A phenylalanine lies among leucines and a valine on the helical face of this anti-sigma factor antagonist from a Paracoccaceae bacterium. A 77-residue minibinder is modelled against that face.

Target: MDINATKEGNILISKPLGRLDGTNSRDFEENLKSQLNDDIQNLIIDLEDLVYISSAGLRAILLLAKTLNSKGQKLVLCSLSDQIMEVFEISGFNKVISIHSDRASAISSMG

Starting binder: SAEELRRALEEAIEELGDPAESLRVLFPGQFGLAEEMIELAKEYKGKVKASKTAGEAEAVFKEFLKKMRELVAKAEQ

Co-folded model of the target and the binder:
């Protein structure tokens, strides 16, 4: 999986492409965790180009959110398609992870 | 076949219920919601397994999705 991550101030922005599932979720999680530090403390995952997510992918996002929350840091999501949003709503993950309509809104939530 | 459909729908229910276990363990503030989601998935997996026809199994699965969505929505304050 292509892990496309950029930095804006203290925010890491990741935009995974295609599928997030059992074949790549561990690598996705580990790669993003390795880029977070004292200077880069918050994470936005932009799901605009995600077409599929499995339970393993959902777990990876939840674990990242828990890790950041334990440090007083934030993980938010943005740009979910209707299909992906339904998955998050059925899973209950929308109760513990903030979801925004677009990247600009997600960035504003961290200010 | 009906048997193949039942097996596929049981697996789908399990896949949709698996995230609730992670929610239960990792976010204790959602323990009650997560426990209800786990129980609902168990109940409906059993109902799909007991279905007699493909149509019945599909109807049970659609009911599961509706109830799961309602359950999560009600948890919001």
């Amino acid at each position: 999986m292509d892990i496309n991550a950029t930095k804006e101030g203290n925010i890491l922005i990741s935009k995974p492409l295609g599928r997030l599932d059992g074949t790549n979720s561990r690598d996705f999680e580990e790669n993003l965790k390795s880029q977070l530090n004292d200077d880069i403390q918050n994470l936005i995952i932009d799901l605009e180009d995600l077409v599929y997510i499995s339970s393993a992918g959902l777990r990876a996002i939840l674990l990242l959110a828990k890790t950041l929350n334990s440090k007083g840091q934030k993980l938010v999501l943005c740009s979910l398609s209707d299909q992906i949003m339904e998955v998050f709503e059925i899973s209950g993950f929308n109760k513990v992870i903030s979801i925004h309509s677009d990247r600009a809104s997600a960035i504003s939530s961290m200010g | 076949s009906a048997e193949e459909l039942r097996r596929a729908l049981e697996e789908a229910i399990e896949e949709l219920g698996d995230p609730a276990e992670s929610l239960r363990v990792l976010f204790p503030g959602q323990f009650g919601l997560a426990e209800e989601m786990i129980e609902l998935a168990k109940e409906y997996k059993g109902k799909v397994k007991a279905s007699k026809t493909a149509g019945e199994a599909e109807a049970v699965f659609k009911e599961f999705l509706k109830k799961m969505r309602e359950l999560v929505a009600k948890a919001e304050q």

All structures and binding effects here are computed, and only experiments could confirm them. Each design mutates the best binder so far, called the reference, and is compared with it.

## Design 1: D18E/S22R/F27S

Binder D18 grazes target S55, S22 hydrogen-bonds to target R59, and loop residue F27 rests against target L62, A65, K66 and V96. What does D18E/S22R/F27S do?

Result: The design is predicted to bind much more weakly, with no reliable placement. Losing the aromatic ring or putting arginine beside target R59 could each contribute.

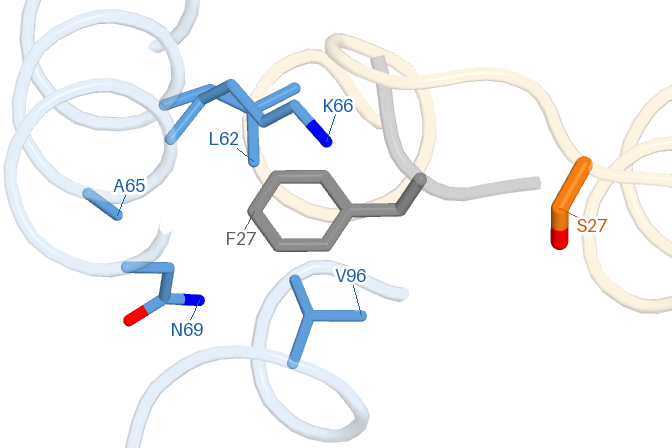
F27S overlaid on the reference pose near target L62, A65, K66 and V96, with the old side chain gray, the new orange and the target blue. In every panel, a dashed line is a polar contact in that particular model; the text goes by what most predictions agree on, which may be fewer bonds.

## Design 2: E15I

In binder helix 1, E15 hydrogen-bonds to the side chain and backbone of target S55. How does E15I fare?

Result: It is predicted to bind more weakly, and its pose is uncertain. Isoleucine's side chain cannot form those bonds, a plausible cause.

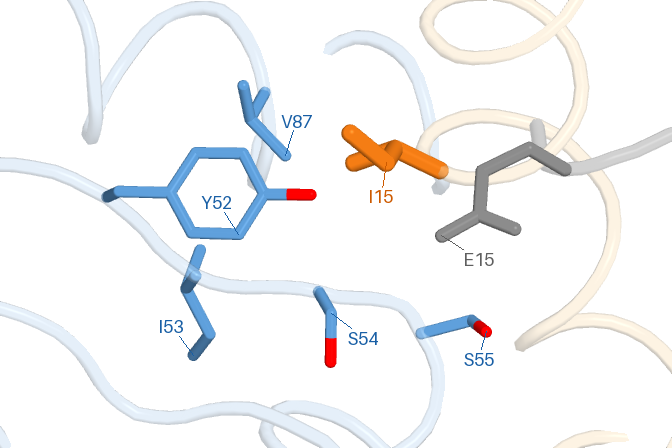
E15I near target I53, S54 and S55.

## Design 3: R69N

Binder R69, in helix 3, forms a salt bridge with target E86. What follows from R69N?

Result: Much weaker binding is predicted. No dependable pose emerges, but short, neutral asparagine presumably cannot replace the charge pair.

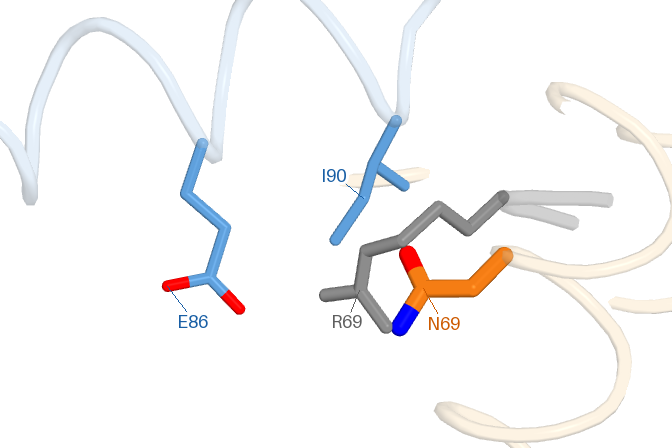
R69N near target E86 and I90.

## Design 4: P19L

Binder P19, in helix 1, touches target S55, L58 and F93. What does P19L change?

Result: This design is predicted to bind more tightly and becomes the reference. Leucine contacts target L58, S91 and F93, while binder L23 gains target L62. Leucine probably fills this nonpolar patch better and suits a helix better than proline.

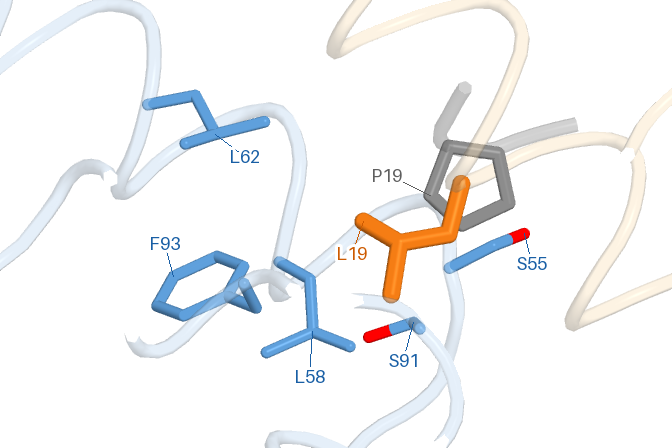
P19L near target L58, S91 and F93.

## Design 5: E15I/L19M/K66E

Binder E15 bonds to target S55, and L19 meets target L58, S91 and F93. The binder's own K66, in helix 3, has no steady target partner. How does E15I/L19M/K66E compare?

Result: It is predicted to bind much more weakly. Methionine keeps leucine's partners, but I15 loses the bonds to target S55, although binder D18 gains one. E15I is a suspect given design 2, but the other mutations may contribute.

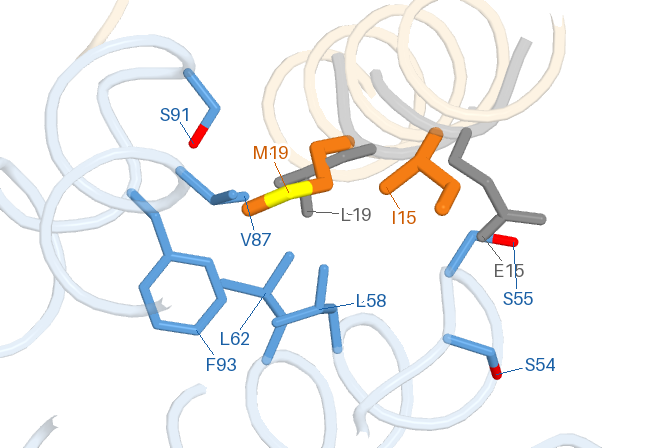
L19M and E15I near target S55, L58 and F93.

## Design 6: M37Q

In binder helix 2, M37 lies against target S91. What happens with M37Q?

Result: Tighter binding is predicted, making this the reference. Glutamine hydrogen-bonds to the backbone of target S91, suggesting that an amide suits this polar spot better than a greasy chain.

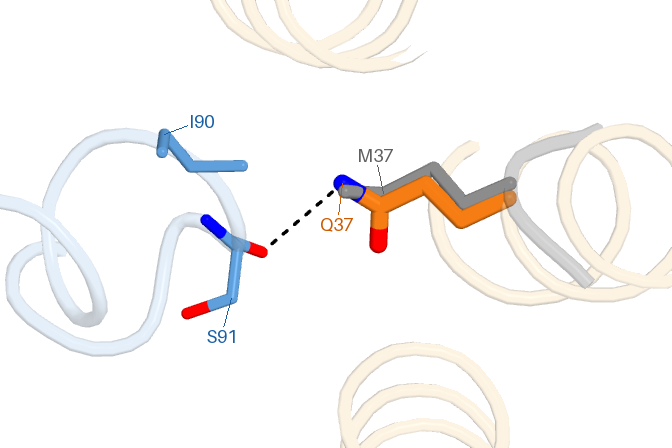
M37Q beside target I90 and S91.

## Design 7: L26N

Binder L26, at the end of helix 1, touches target L62 and L63, and its backbone bonds to target K66. What is the effect of L26N?

Result: The variant is predicted to bind more weakly. Asparagine touches only target K66, so the lost nonpolar contacts and backbone bond probably go uncompensated in this setting.

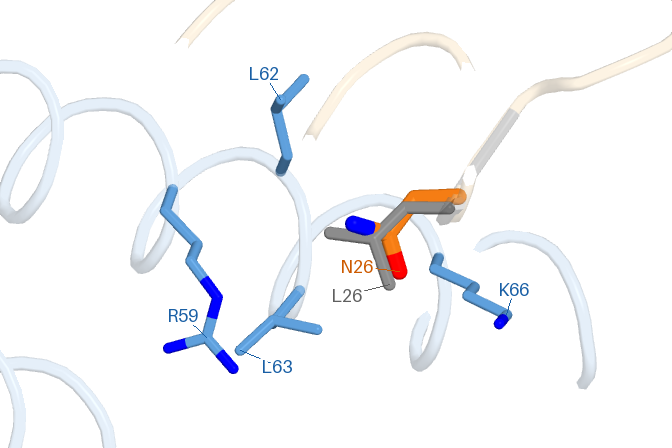
L26N near target L62, L63 and K66.

## Design 8: V72D

Binder V72, in helix 3, sits against target G92 and K95. How does V72D fare?

Result: Predicted binding is much weaker. Aspartate gains a salt bridge and a backbone hydrogen bond with target K95 but leaves G92, and binder Q37 loses its bond to target S91. Stripping water from a carboxylate here may cost more than the bridge returns.

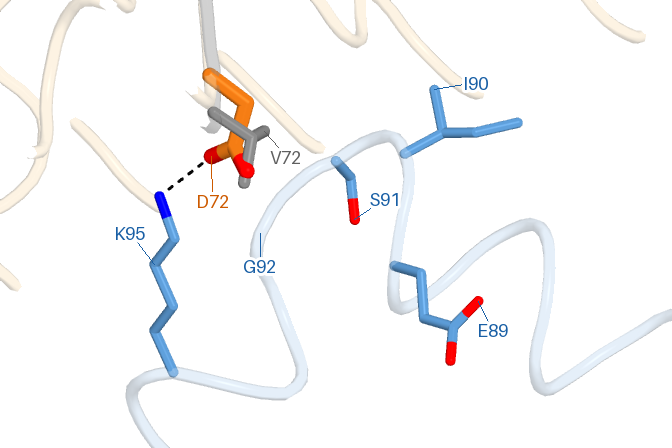
V72D near target E89, G92 and K95.

## Design 9: S22D

In helix 1, binder S22 now rests against target R59. What does S22D do?

Result: It is predicted to bind more weakly, even though aspartate keeps that contact and adds a salt bridge to target R59. The contacts do not explain the loss.

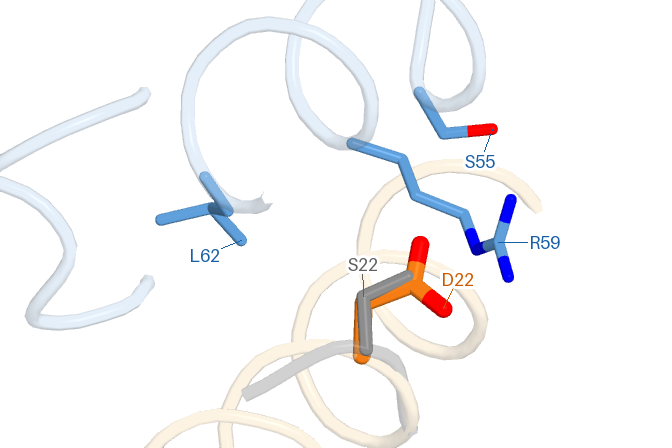
S22D near target S55, R59 and L62.

## Design 10: L23S

Binder L23, in helix 1, contacts target L62 and V96. What follows from L23S?

Result: The design is predicted to bind much more weakly and cannot be placed with confidence. Serine is probably too small and polar to cover these hydrophobic side chains.

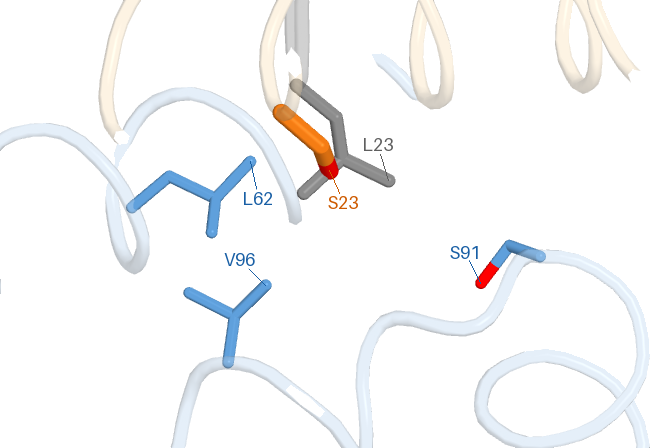
L23S near target L62, S91 and V96.

## Design 11: Q30R

Binder loop residue Q30 leans on target V96. How does Q30R compare?

Result: Predicted binding is essentially unchanged, and the reference stays. Arginine only brushes target V96, suggesting that glutamine's contact contributes little.

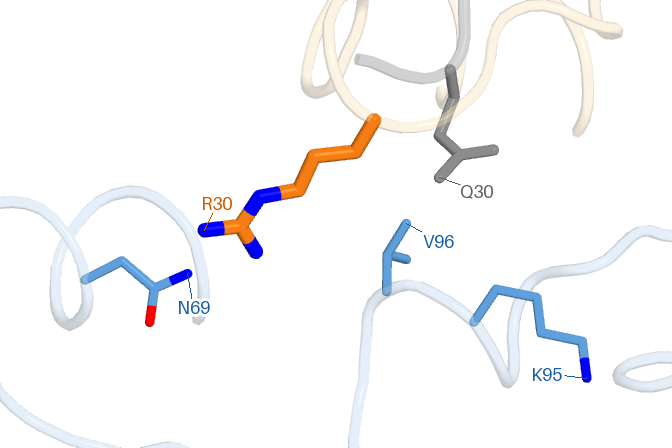
Q30R near target N69, K95 and V96.

## Design 12: E15A

Binder E15 still hydrogen-bonds to the side chain and backbone of target S55. What happens with E15A?

Result: This variant is predicted to bind more weakly. Alanine scarcely reaches target S55, and as with isoleucine, lost hydrogen bonding is the likely reason.

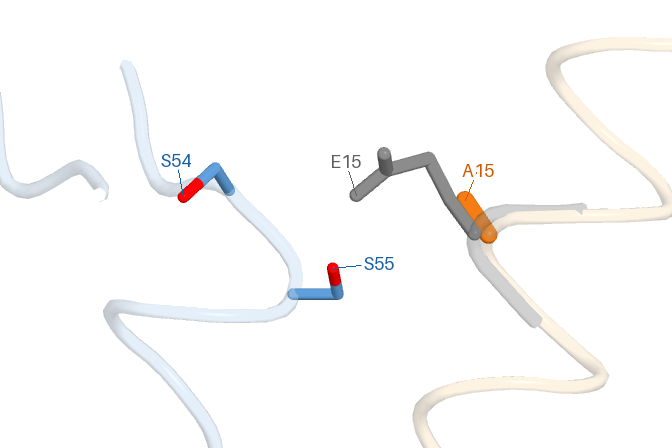
E15A beside target S54 and S55.

## Design 13: L26N/Q30K/K62R

Binder L26 contacts target L62, L63 and K66, and Q30 touches target V96. Binder K62, in helix 3, makes no lasting target contact. What does L26N/Q30K/K62R do?

Result: Much weaker binding is predicted. N26 retains only a touch on target K66, K30 grazes target V96, and binder R62 finds no partner. Thinner packing at positions 26 and 30 may be responsible.

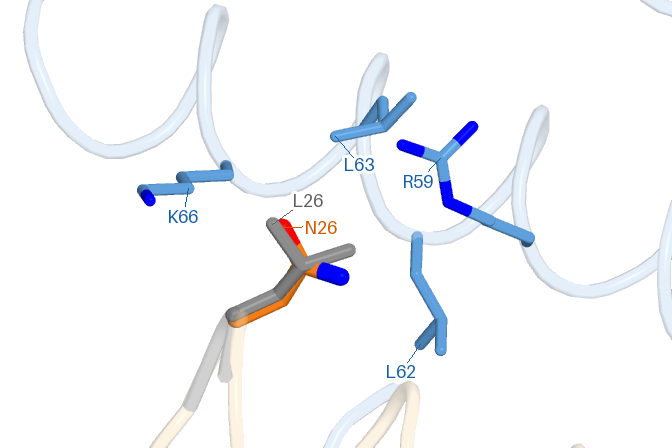
L26N near target R59, L62, L63 and K66.

## Design 14: L26N/Q30K/F31A

Again binder L26 meets target L62, L63 and K66, and Q30 meets target V96. Binder F31, in helix 2, has no steady target contact. How does L26N/Q30K/F31A fare?

Result: It is predicted to bind much more tightly and becomes the reference. N26 hydrogen-bonds to target K66, K30 lies against target K95 and V96, and binder L23 reaches target F93. Binder L19 trades target S91 for S55 and R59, while A31 gains no partner.

Removing the bulky ring may let its neighbours settle differently. However, design 13 also differs by K62R, so the gain belongs to the combination.

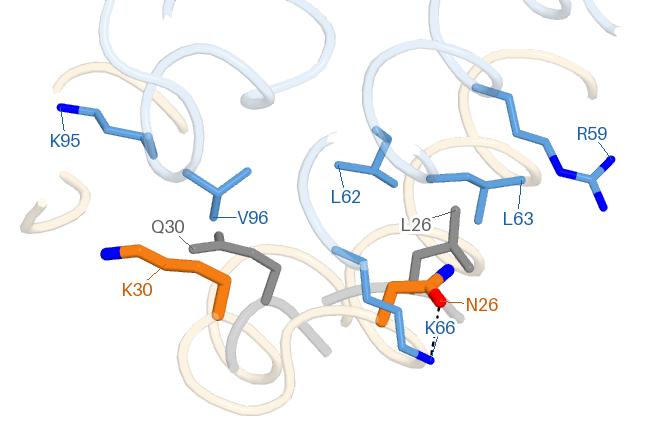
L26N and Q30K near target L62, K66, K95 and V96.

## Design 15: L19Y/N26S/F27L

Binder L19 touches target S55, L58, R59 and F93, N26 bonds to target K66, and F27 covers target L62, A65, K66 and V96. What follows from L19Y/N26S/F27L?

Result: The design is predicted to bind much more weakly. Tyrosine bonds to the backbone of target I53 and adds nearby contacts, but leaves target R59 and F93. S26 swaps target K66 for L62, and L27 keeps only target V96. Poorer coverage of the hydrophobic centre is a plausible cause, though no mutation is isolated.

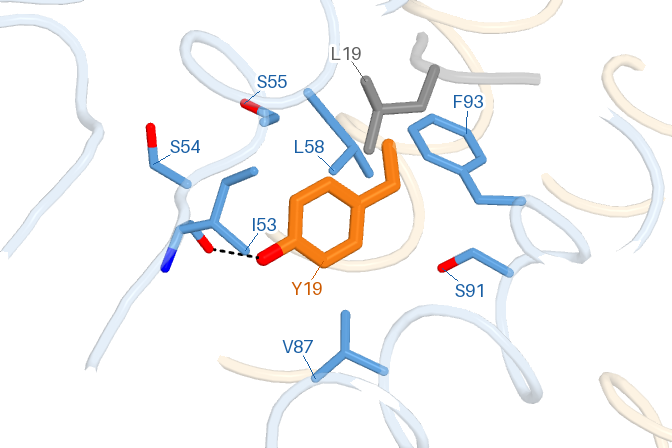
L19Y near target I53, S55, L58 and F93.

## Design 16: L19A/L33P/Q37M

Binder L19 contacts target S55, L58, R59 and F93. In binder helix 2, L33 skims target G92 and K95, and Q37 bonds to the backbone of target I90 and S91. How does L19A/L33P/Q37M compare?

Result: Predicted binding is much weaker. A19 keeps only target F93, P33 has no steady partner, M37 loses the backbone bonds, and binder F27 leaves target A65 and K66. These losses could all matter, and proline may also distort helix 2.

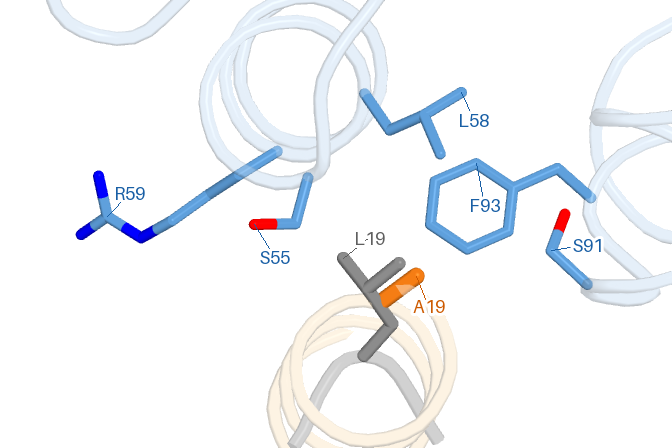
L19A near target S55, L58, R59 and F93.

## What the predictions favor

Design 14 is the best overall. It carries P19L/L26N/Q30K/F31A/M37Q and is predicted to bind much more tightly than the start, with a confidently modelled interface.

Final binder: SAEELRRALEEAIEELGDLAESLRVNFPGKAGLAEEQIELAKEYKGKVKASKTAGEAEAVFKEFLKKMRELVAKAEQ

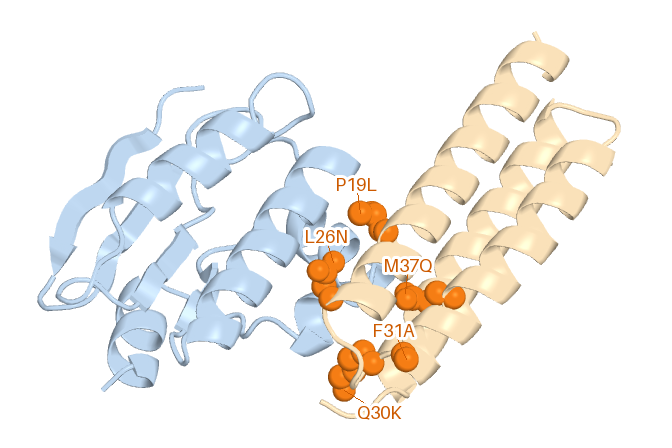
The final complex, with the target pale blue, the binder pale orange and the mutated side chains as orange spheres.

The predictions favor a hydrophobic centre: leucines at binder positions 19 and 23 and phenylalanine at 27, together covering target L58, L62, F93 and V96. Against target G92 and K95, they prefer valine to aspartate at binder position 72.

Around that centre, they favor specific polar partners: binder Q37 for the backbone of target I90 and S91, and binder R69 for target E86 and E89. Binder N26 and K30, facing target K66 and K95, are favored in combination with A31. Glutamate at binder position 15 outperforms isoleucine and alanine in earlier references, though it is not a main contact in the final model.

The predictions argue against shrinking the central side chains, replacing binder L26 with asparagine in isolation, or adding aspartate at binder position 22 or 72, where a new salt bridge still comes with weaker computed binding.